# Mutating a nanobody against a nuclear transport factor 2 family protein

The target was a nuclear transport factor 2 family protein from Burkholderiales: MALYLIPMLFSSLLFSSNFALAQTAKAEDVSSIEGIMKAYYEVVSGPANTPRDIARDLSLHHPKAQIFPLMHDKNGKPELLVFSIKEFHEWGKPVYDAGFYENEVKRTVTSFGQTFHVWSTYETRTTPNDPVVGRGINNIQLYFDGQRFWILSETWDSERPNNPMPK

The starting nanobody, numbered sequentially along its chain: QVQLVESGGGLVQAGGSLRLSCAASGITFIIKAMGWYRQAPGKERELVAGIVARDGSTYYADSVKGRFTISRDNAKNTVYLQMNSLKPEDTAVYYCAAFGTDIKGDPYWGQGTQVTVSS

The two are predicted to dock like this:
């Protein structure tokens, strides 16, 4: 009877569709610390008026991961912001639309068991050919679940007159 | 150093209009982009509209697209937000931001201007 076949096909299509939209990470992005750090910098970099790959950025992060930008007022008083990955991309849209590139210049990794702390020195530019416009250090917490790396959290502080880069 | 001064906030009935202004002074040639952000009580600041300094490209949050227009007057170093068809949900403190460095550095903020939309 044709009626009992229609319900099964409908249920299978809906179920497969929902899973296919969730959490697809590239193997090369999440199989090693080298891979996830390369992807981390690639997903935020690009020319003016070019959408960033938010889906790829989400795929690098644990579903509950947060970004903790550390900002400072004119007197140097710190203010810690707390964003989801999507909220951070929305927050920074004017800067991404102006062009933004971030690259790693040095990395130190410490670890115990399946947890890793990455101390990643960065430089920023508006275009790849421009002089450096910013420097700082990303503090990135990683977790390895036995199959892949996950970013759990990230924060950073940047070079300022009263906060020079370490030697 | 960049200083930002907002003006133009106030009380308006739903369906009304307001025009916000943000005058920039100081070392304004370092500004790469400007934006209007808003903060309602108990919420984080959210981007409303942005404008790129070099080419004038604009961005609008979905909640304001078609109702709000960001523009600039480079001669006056001033950015405007024309807010039309205002809704009670637009009630917030509106802040001007200028980005003189990248997203990793500190933006320059104005002190904010209150917008209140009554039903």
């Amino acid at each position: 009877m044709a009626l009992y076949l229609i319900p099964m096909l409908f249920s299978s299509l809906l179920f497969s569709s929902n899973f296919a939209l969730a959490q697809t990470a590239k193997a090369e992005d999440v199989s090693s610390i080298e891979g996830i750090m390369k992807a981390y910098y690639e997903v935020v970099s690009g020319p003016a008026n070019t959408p960033r790959d938010i889906a790829r950025d989400l795929s690098l992060h644990h579903p509950k991961a947060q970004i903790f930008p550390l900002m400072h007022d004119k007197n140097g008083k710190p203010e810690l912001l707390v964003f989801s990955i999507k909220e951070f991309h929305e927050w920074g849209k004017p800067v991404y639309d102006a062009g933004f590139y971030e690259n790693e210049v040095k990395r130190t990794v410490t670890s115990f068991g399946q947890t890793f702390h990455v101390w990643s020195t960065y430089e920023t530019r508006t275009t790849p050919n421009d002089p450096v416009v910013g420097r700082g250090i990303n503090n990135i917490q990683l977790y390895f679940d036995g199959q892949r790396f996950w970013i759990l959290s990230e924060t950073w502080d940047s070079e300022r007159p009263n906060n020079p880069m370490p030697k | 150093q960049v200083q930002l001064v907002e003006s133009g906030g106030g009380l308006v009935q739903a369906g009304g209009s307001l025009r916000l202004s943000c005058a920039a002074s100081g070392i304004t040639f370092i500004i790469k982009a400007m934006g209007w952000y808003r903060q309602a009580p108990g919420k984080e600041r959210e981007l409303v509209a942005g404008i790129v300094a070099r080419d004038g490209s604009t961005y609008y949050a979905d909640s304001v697209k078609g109702r709000f227009t960001i523009s600039r007057d480079n001669a006056k170093n001033t950015v405007y937000l024309q807010m039309n068809s205002l809704k009670p949900e637009d009630t917030a403190v509106y802040y001007c931001a200028a980005f003189g460095t990248d997203i990793k550095g500190d933006p320059y903020w104005g002190q904010g201007t209150q917008v209140t939309v009554s039903s």

All structures and effects on binding described here were computed, and none was measured at the bench.

## 1. Positions 32, 33 and 55

The first variant combined K to Q at position 32 and A to I at position 33, in CDR1, with D to Q at position 55 in CDR2. K32 had grazed target A98 and T126, A33 had rested on target P94, and D55 had hydrogen-bonded to target N49.

The variant was predicted to perform far worse than its parent, the starting design. It could not be placed reliably on the target, so its contacts offered no explanation, although a branched isoleucine may have crowded P94.

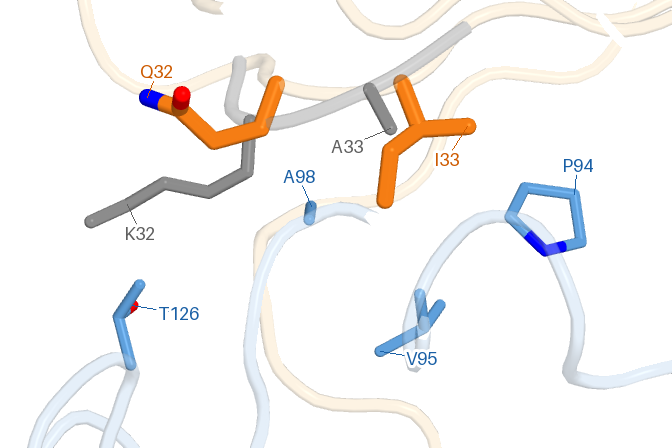
A to I at position 33 and K to Q at position 32, with old side chains gray, new ones orange, and target P94, V95, A98 and T126 blue. The close-ups each come from a single predicted structure, whose polar contacts are dashed; the text counts only contacts that most of the models share.

## 2. Position 99

In CDR3, F to W at position 99 enlarged a ring that had lain against P94 and V95 on a target helix.

Calculations indicated that the mutation favored complex formation, and this variant became the parent. W99 kept target V95 and exchanged P94 for target W91. The larger indole probably covered this hydrophobic face better by reaching an aromatic partner.

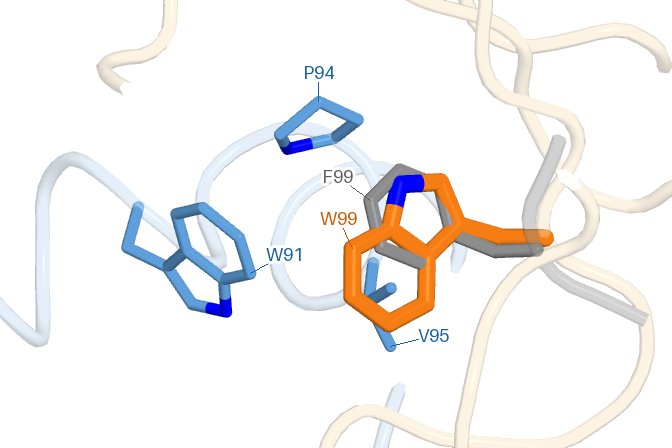
F to W at position 99, with target W91, P94 and V95.

## 3. Positions 32, 105 and 106

This variant carried K to R at position 32, G to R at position 105 and D to S at position 106. In the parent, K32 had hydrogen-bonded to target T126. In CDR3, G105 had skimmed target M71 and S158, while D106 had leaned on M71 and H72, bonding to that histidine's backbone and side chain.

The variant was modelled as a stronger binder, and all three mutations were carried forward. R32 lay against target A98, R105 met target S158 and hydrogen-bonded to the V133 backbone, and S106 kept only target M71. Binder W109 lost contact with target W91. The added surface at 105 may have outweighed the lost bonds, but no mutation could be credited alone.

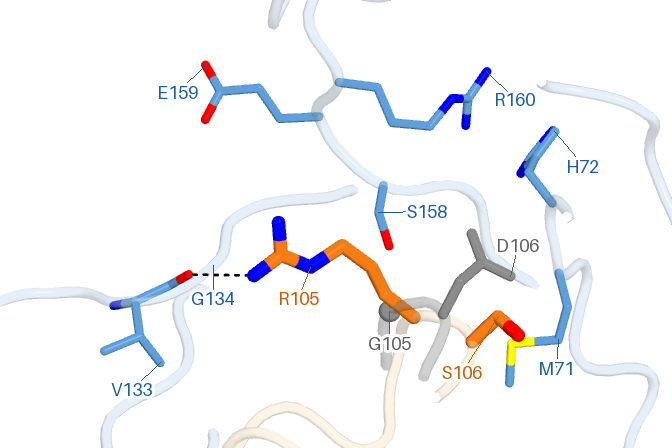
D to S at position 106 and G to R at position 105, with target M71, H72, V133 and S158.

## 4. Position 105

R to K at position 105 kept the charge of the arginine that had reached target S158 and the V133 backbone.

The variant was expected to keep roughly the affinity of the parent, which was retained. K105 still touched S158 but made no bond to V133, suggesting that this hydrogen bond was worth little.

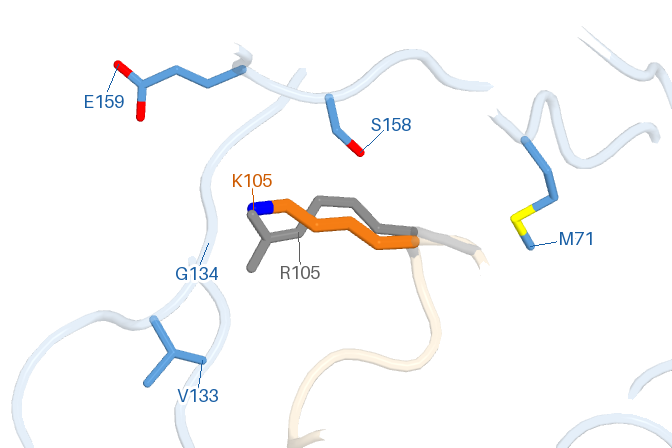
R to K at position 105, with target M71, V133 and S158.

## 5. Positions 32, 103 and 105

Here R to L at position 32 and I to G at position 103 accompanied R to K at position 105. R32 had touched target A98, and R105 target V133 and S158. I103, in CDR3, had nestled among target F88, G92, V95, Y96 and F100.

These mutations were predicted to leave the nanobody a far poorer binder. It adopted a different pose, with L32 on target R160 and the G103 backbone bonded to target W156. K105 entered the site formerly held by binder K104, pairing with target E102. Since K105 alone had been neutral, removing the isoleucine from its hydrophobic pocket seemed the likeliest cause, though L32 could have contributed.

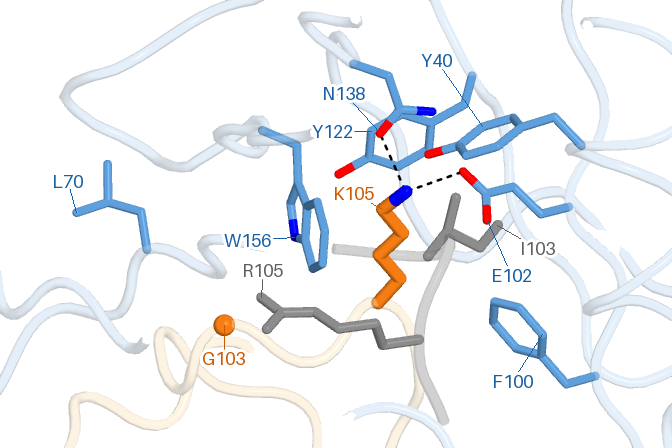
R to K at position 105 and I to G at position 103, with the parent laid onto the new pose beside target F100, E102, Y122 and W156.

## 6. Position 50

G to P at position 50 replaced a CDR2 glycine that had only brushed target P94.

The variant was predicted to bind far less avidly than the parent. P50 pressed against P94, but binder A33 lost that same proline and binder V52 lost target D97 and A98. A new bond from binder Q1 to the target K74 backbone did not compensate. Proline, rigid and lacking an amide hydrogen, may have distorted the strand or propped its neighbors off the helix.

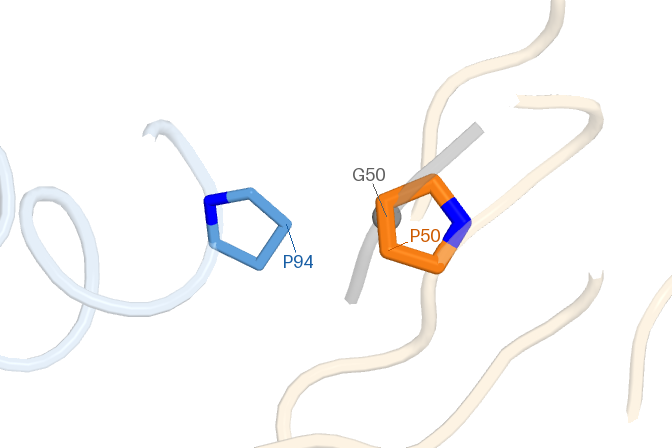
G to P at position 50, with target P94.

## 7. Position 102

D to R at position 102 reversed the charge of a CDR3 residue that had sat against target T124 and hydrogen-bonded to it.

In the predictions, this variant performed far worse than the parent. No dependable pose emerged, so the reason remained a guess: a long, positive hydrogen-bond donor was probably a poor substitute for a short acceptor.

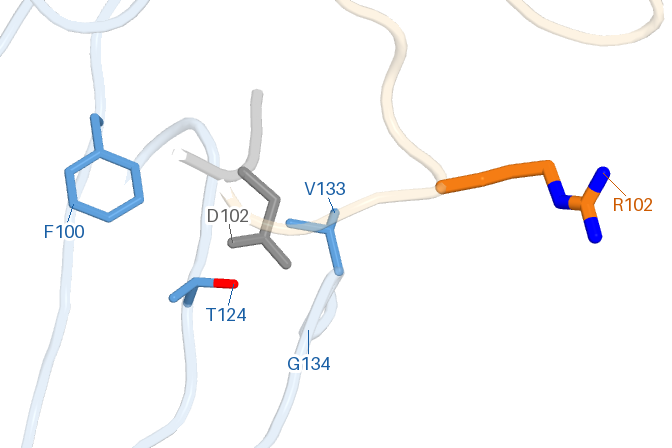
D to R at position 102, with the variant laid onto the parent's pose beside target F100, T124, V133 and G134.

## 8. Position 33

A to Y at position 33 put an aromatic ring where a methyl group had met target P94.

Calculations indicated that the mutation strongly disfavored complex formation. Yet Y33 touched target P94 and D97, binder R105 gained a bond to the target E159 backbone, and binder W109 regained target W91. The contacts did not explain the result. Bulk may have strained a close fit, as was possible with the earlier isoleucine.

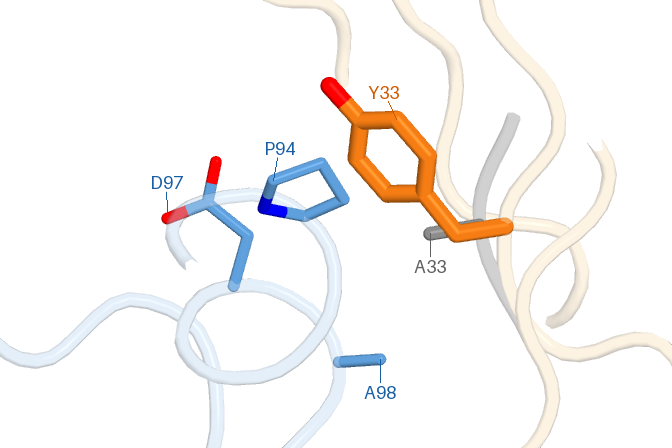
A to Y at position 33, with target P94, D97 and A98.

## 9. Positions 34, 99 and 106

This variant joined M to I at position 34, W to S at position 99 and S to L at position 106. M34, in CDR1, had scarcely reached target P94, W99 had covered target W91 and V95, and S106 had touched target M71.

It was modelled as a much weaker binder than the parent. I34 made no lasting contact, S99 kept only V95, and L106 spread over target P69, M71 and W91. The pose shifted, taking binder A33 off P94 and moving framework Y37 from target W91 to K93, P94 and D97. Losing the indole plausibly let the helix slide, although that mutation was not isolated.

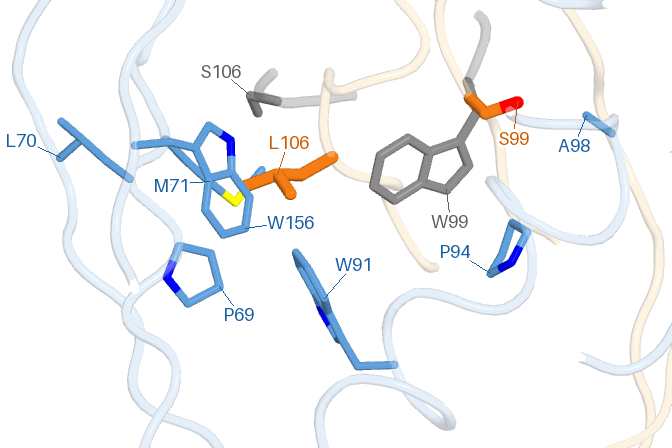
S to L at position 106 and W to S at position 99, with target P69, M71, W91 and P94.

## 10. Positions 103, 104 and 105

I to F at position 103, K to E at position 104 and R to L at position 105 came together. I103 had filled the hydrophobic pocket, and R105 had met target V133 and S158. K104 had lain among target F100, Y122 and W156, forming a salt bridge with E102 and a hydrogen bond with N138, while its backbone bonded to W156 and S158.

The variant was expected to lose a great deal of affinity, and no reliable arrangement of the complex was found. Repulsion between binder E104 and target E102 was a natural suspect, though the other mutations may have added to it.

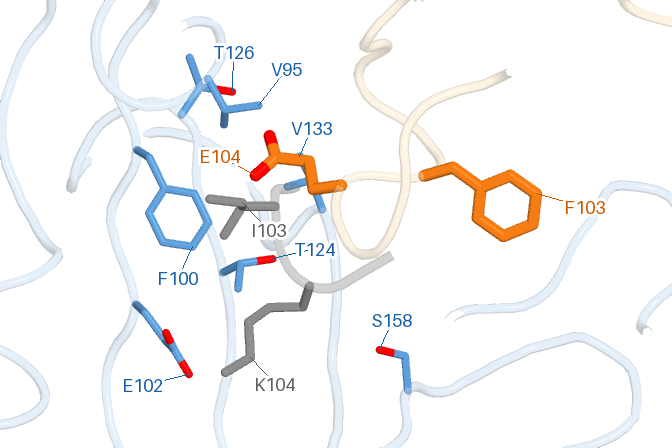
K to E at position 104 and I to F at position 103, with the variant laid onto the parent's pose beside target V95, F100, E102 and S158.

## 11. Positions 99, 103 and 106

Next came W to L at position 99, I to F at position 103 and S to N at position 106. The old side chains had touched, respectively, target W91 and V95, the pocket around target F88, and target M71.

The combination was predicted to leave the nanobody a far poorer binder. In a different pose, L99 met target P94 and V95, N106 met target M71 and W91, and F103 found no stable partner. The phenyl ring may have been too large for the pocket, but its effect could not be separated from those of the other mutations.

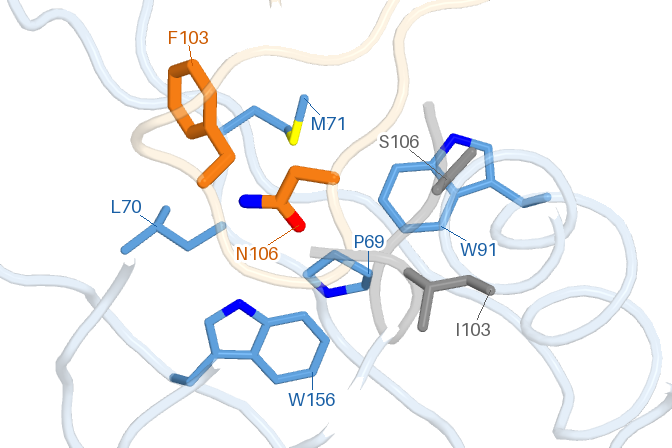
I to F at position 103 and S to N at position 106, with the parent laid onto the new pose beside target M71, W91 and W156.

## 12. Position 102

D to L at position 102 exchanged the aspartate bonded to target T124 for a nonpolar residue of similar size.

The variant was predicted to bind much less avidly than the parent. L102 only skimmed target V133 and G134, and binder W99 lost target W91. Taken with the arginine result, this suggested that a short polar partner for T124 helped to position CDR3.

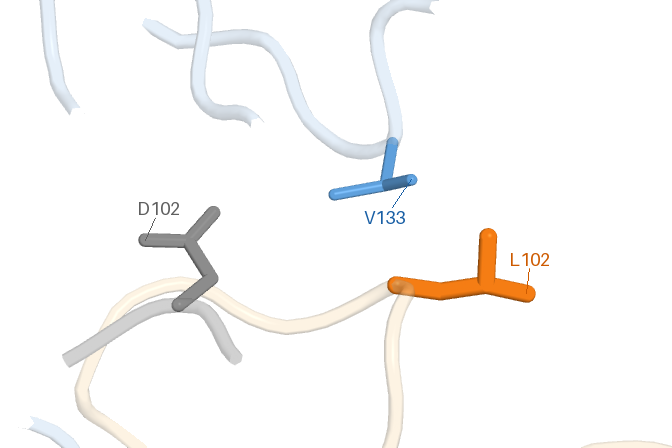
D to L at position 102, with the parent laid onto the new pose beside target V133.

## 13. Position 104

K to G at position 104 removed the side chain that had reached past target F100, Y122 and W156 to E102 and N138.

The variant's computed performance was far worse than the parent's. G104 made only glancing contacts, and the pose shifted. Binder S57, W99 and D102 lost their links to target N49, W91 and T124, respectively, while framework E44 and R45 picked up target L81 and E79. The lysine appeared to be an anchor, its methylenes suiting the aromatic walls and its amine the glutamate.

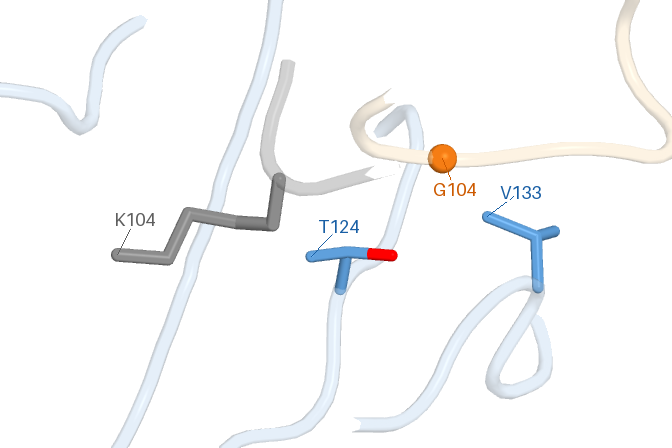
K to G at position 104, with the parent laid onto the new pose beside target T124 and V133.

## 14. Position 101

T to G at position 101 trimmed a CDR3 residue that had lightly touched target T126 and V133.

Calculations indicated that the mutation favored complex formation, and this variant became the parent. G101 merely grazed target V95, F100 and T126, so contacts did not account for the gain. Glycine may have allowed the loop to turn more easily and seat its neighbors.

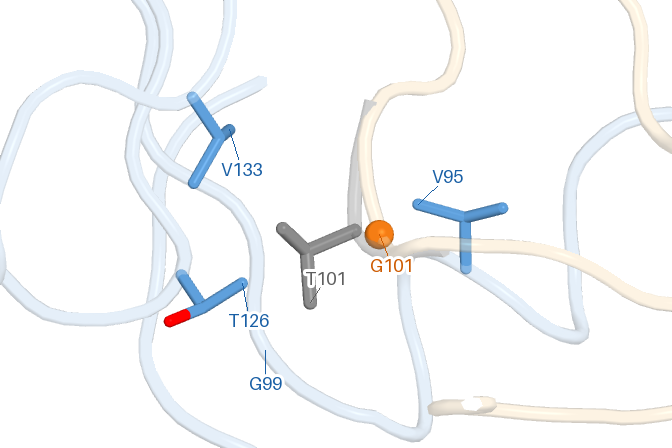
T to G at position 101, with target V95, G99, T126 and V133.

## 15. Positions 99, 102 and 105

W to F at position 99 and R to G at position 105 restored starting residues, alongside D to S at position 102. W99 had covered target W91 and V95, R105 had touched target S158, and D102 had bonded to target T124.

The variant was modelled as a weaker binder than the parent. F99 returned to target P94 and V95, G105 hardly reached the target, and S102 preserved the T124 bond. Binder I103, K104 and S106 gained contacts with target W91, F100 and H72, respectively. Undoing the tryptophan, earlier favorable alone, probably explained part of the loss.

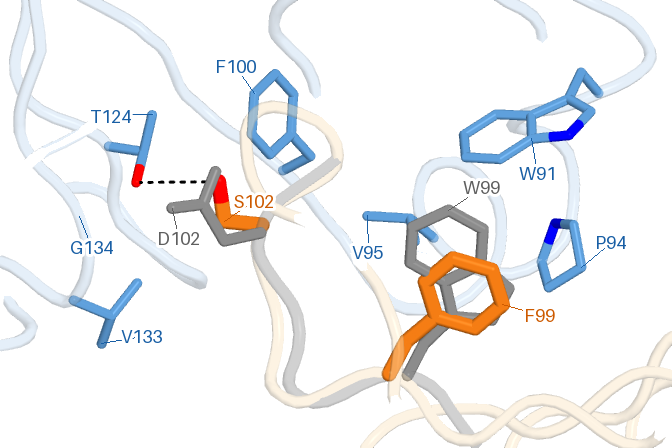
D to S at position 102 and W to F at position 99, with target W91, P94, V95 and T124.

## 16. Position 103

I to L at position 103 moved the branch point of the side chain lodged among target F88, G92, V95, Y96 and F100.

The variant was expected to keep about the affinity of the parent, which was retained. L103 touched the same residues, suggesting that the pocket accepted either aliphatic shape at this size.

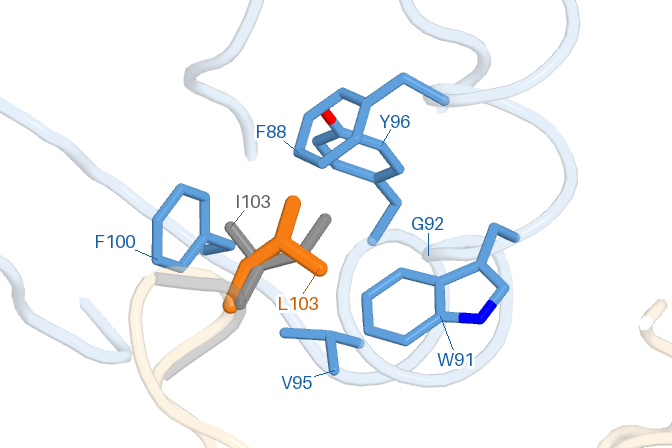
I to L at position 103, with target F88, G92, V95, Y96 and F100.

## The final design and what the target favored

The best design came from variant 14 and was predicted to bind far better than the start, with a confidently modelled interface. It carried K to R at position 32, F to W at position 99, T to G at position 101, G to R at position 105 and D to S at position 106.

Its sequence: QVQLVESGGGLVQAGGSLRLSCAASGITFIIRAMGWYRQAPGKERELVAGIVARDGSTYYADSVKGRFTISRDNAKNTVYLQMNSLKPEDTAVYYCAAWGGDIKRSPYWGQGTQVTVSS

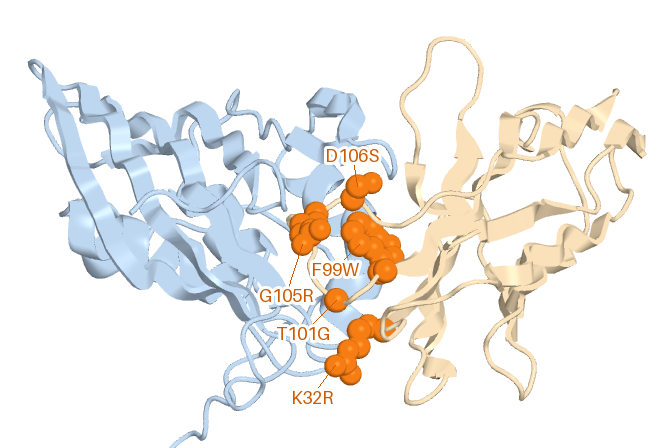
The whole final complex, with the target pale blue, the binder pale orange and side chains that differ from the start as orange spheres.

The predictions favored an interface carried by CDR3: tryptophan at 99 against target W91 and V95, glycine at 101, a short polar residue such as aspartate at 102 for target T124, isoleucine or leucine at 103 in the hydrophobic pocket, and lysine at 104 paired with target E102. Arginine and lysine served about equally at 105, while binder R32 and S106 were supported only as part of a combination.

Around that loop, binder Y37, L47, V52 and Y59 lined the target helix from E90 to A98, and D55 and S57 bonded to target N49, though none was tested alone. The predictions favored keeping the small binder residues A33 and G50 opposite target P94. They disfavored bulk at 33, proline at 50, arginine or leucine at 102 and loss of the lysine at 104, as well as the combinations that put glycine or phenylalanine at 103 or removed the aromatic ring at 99.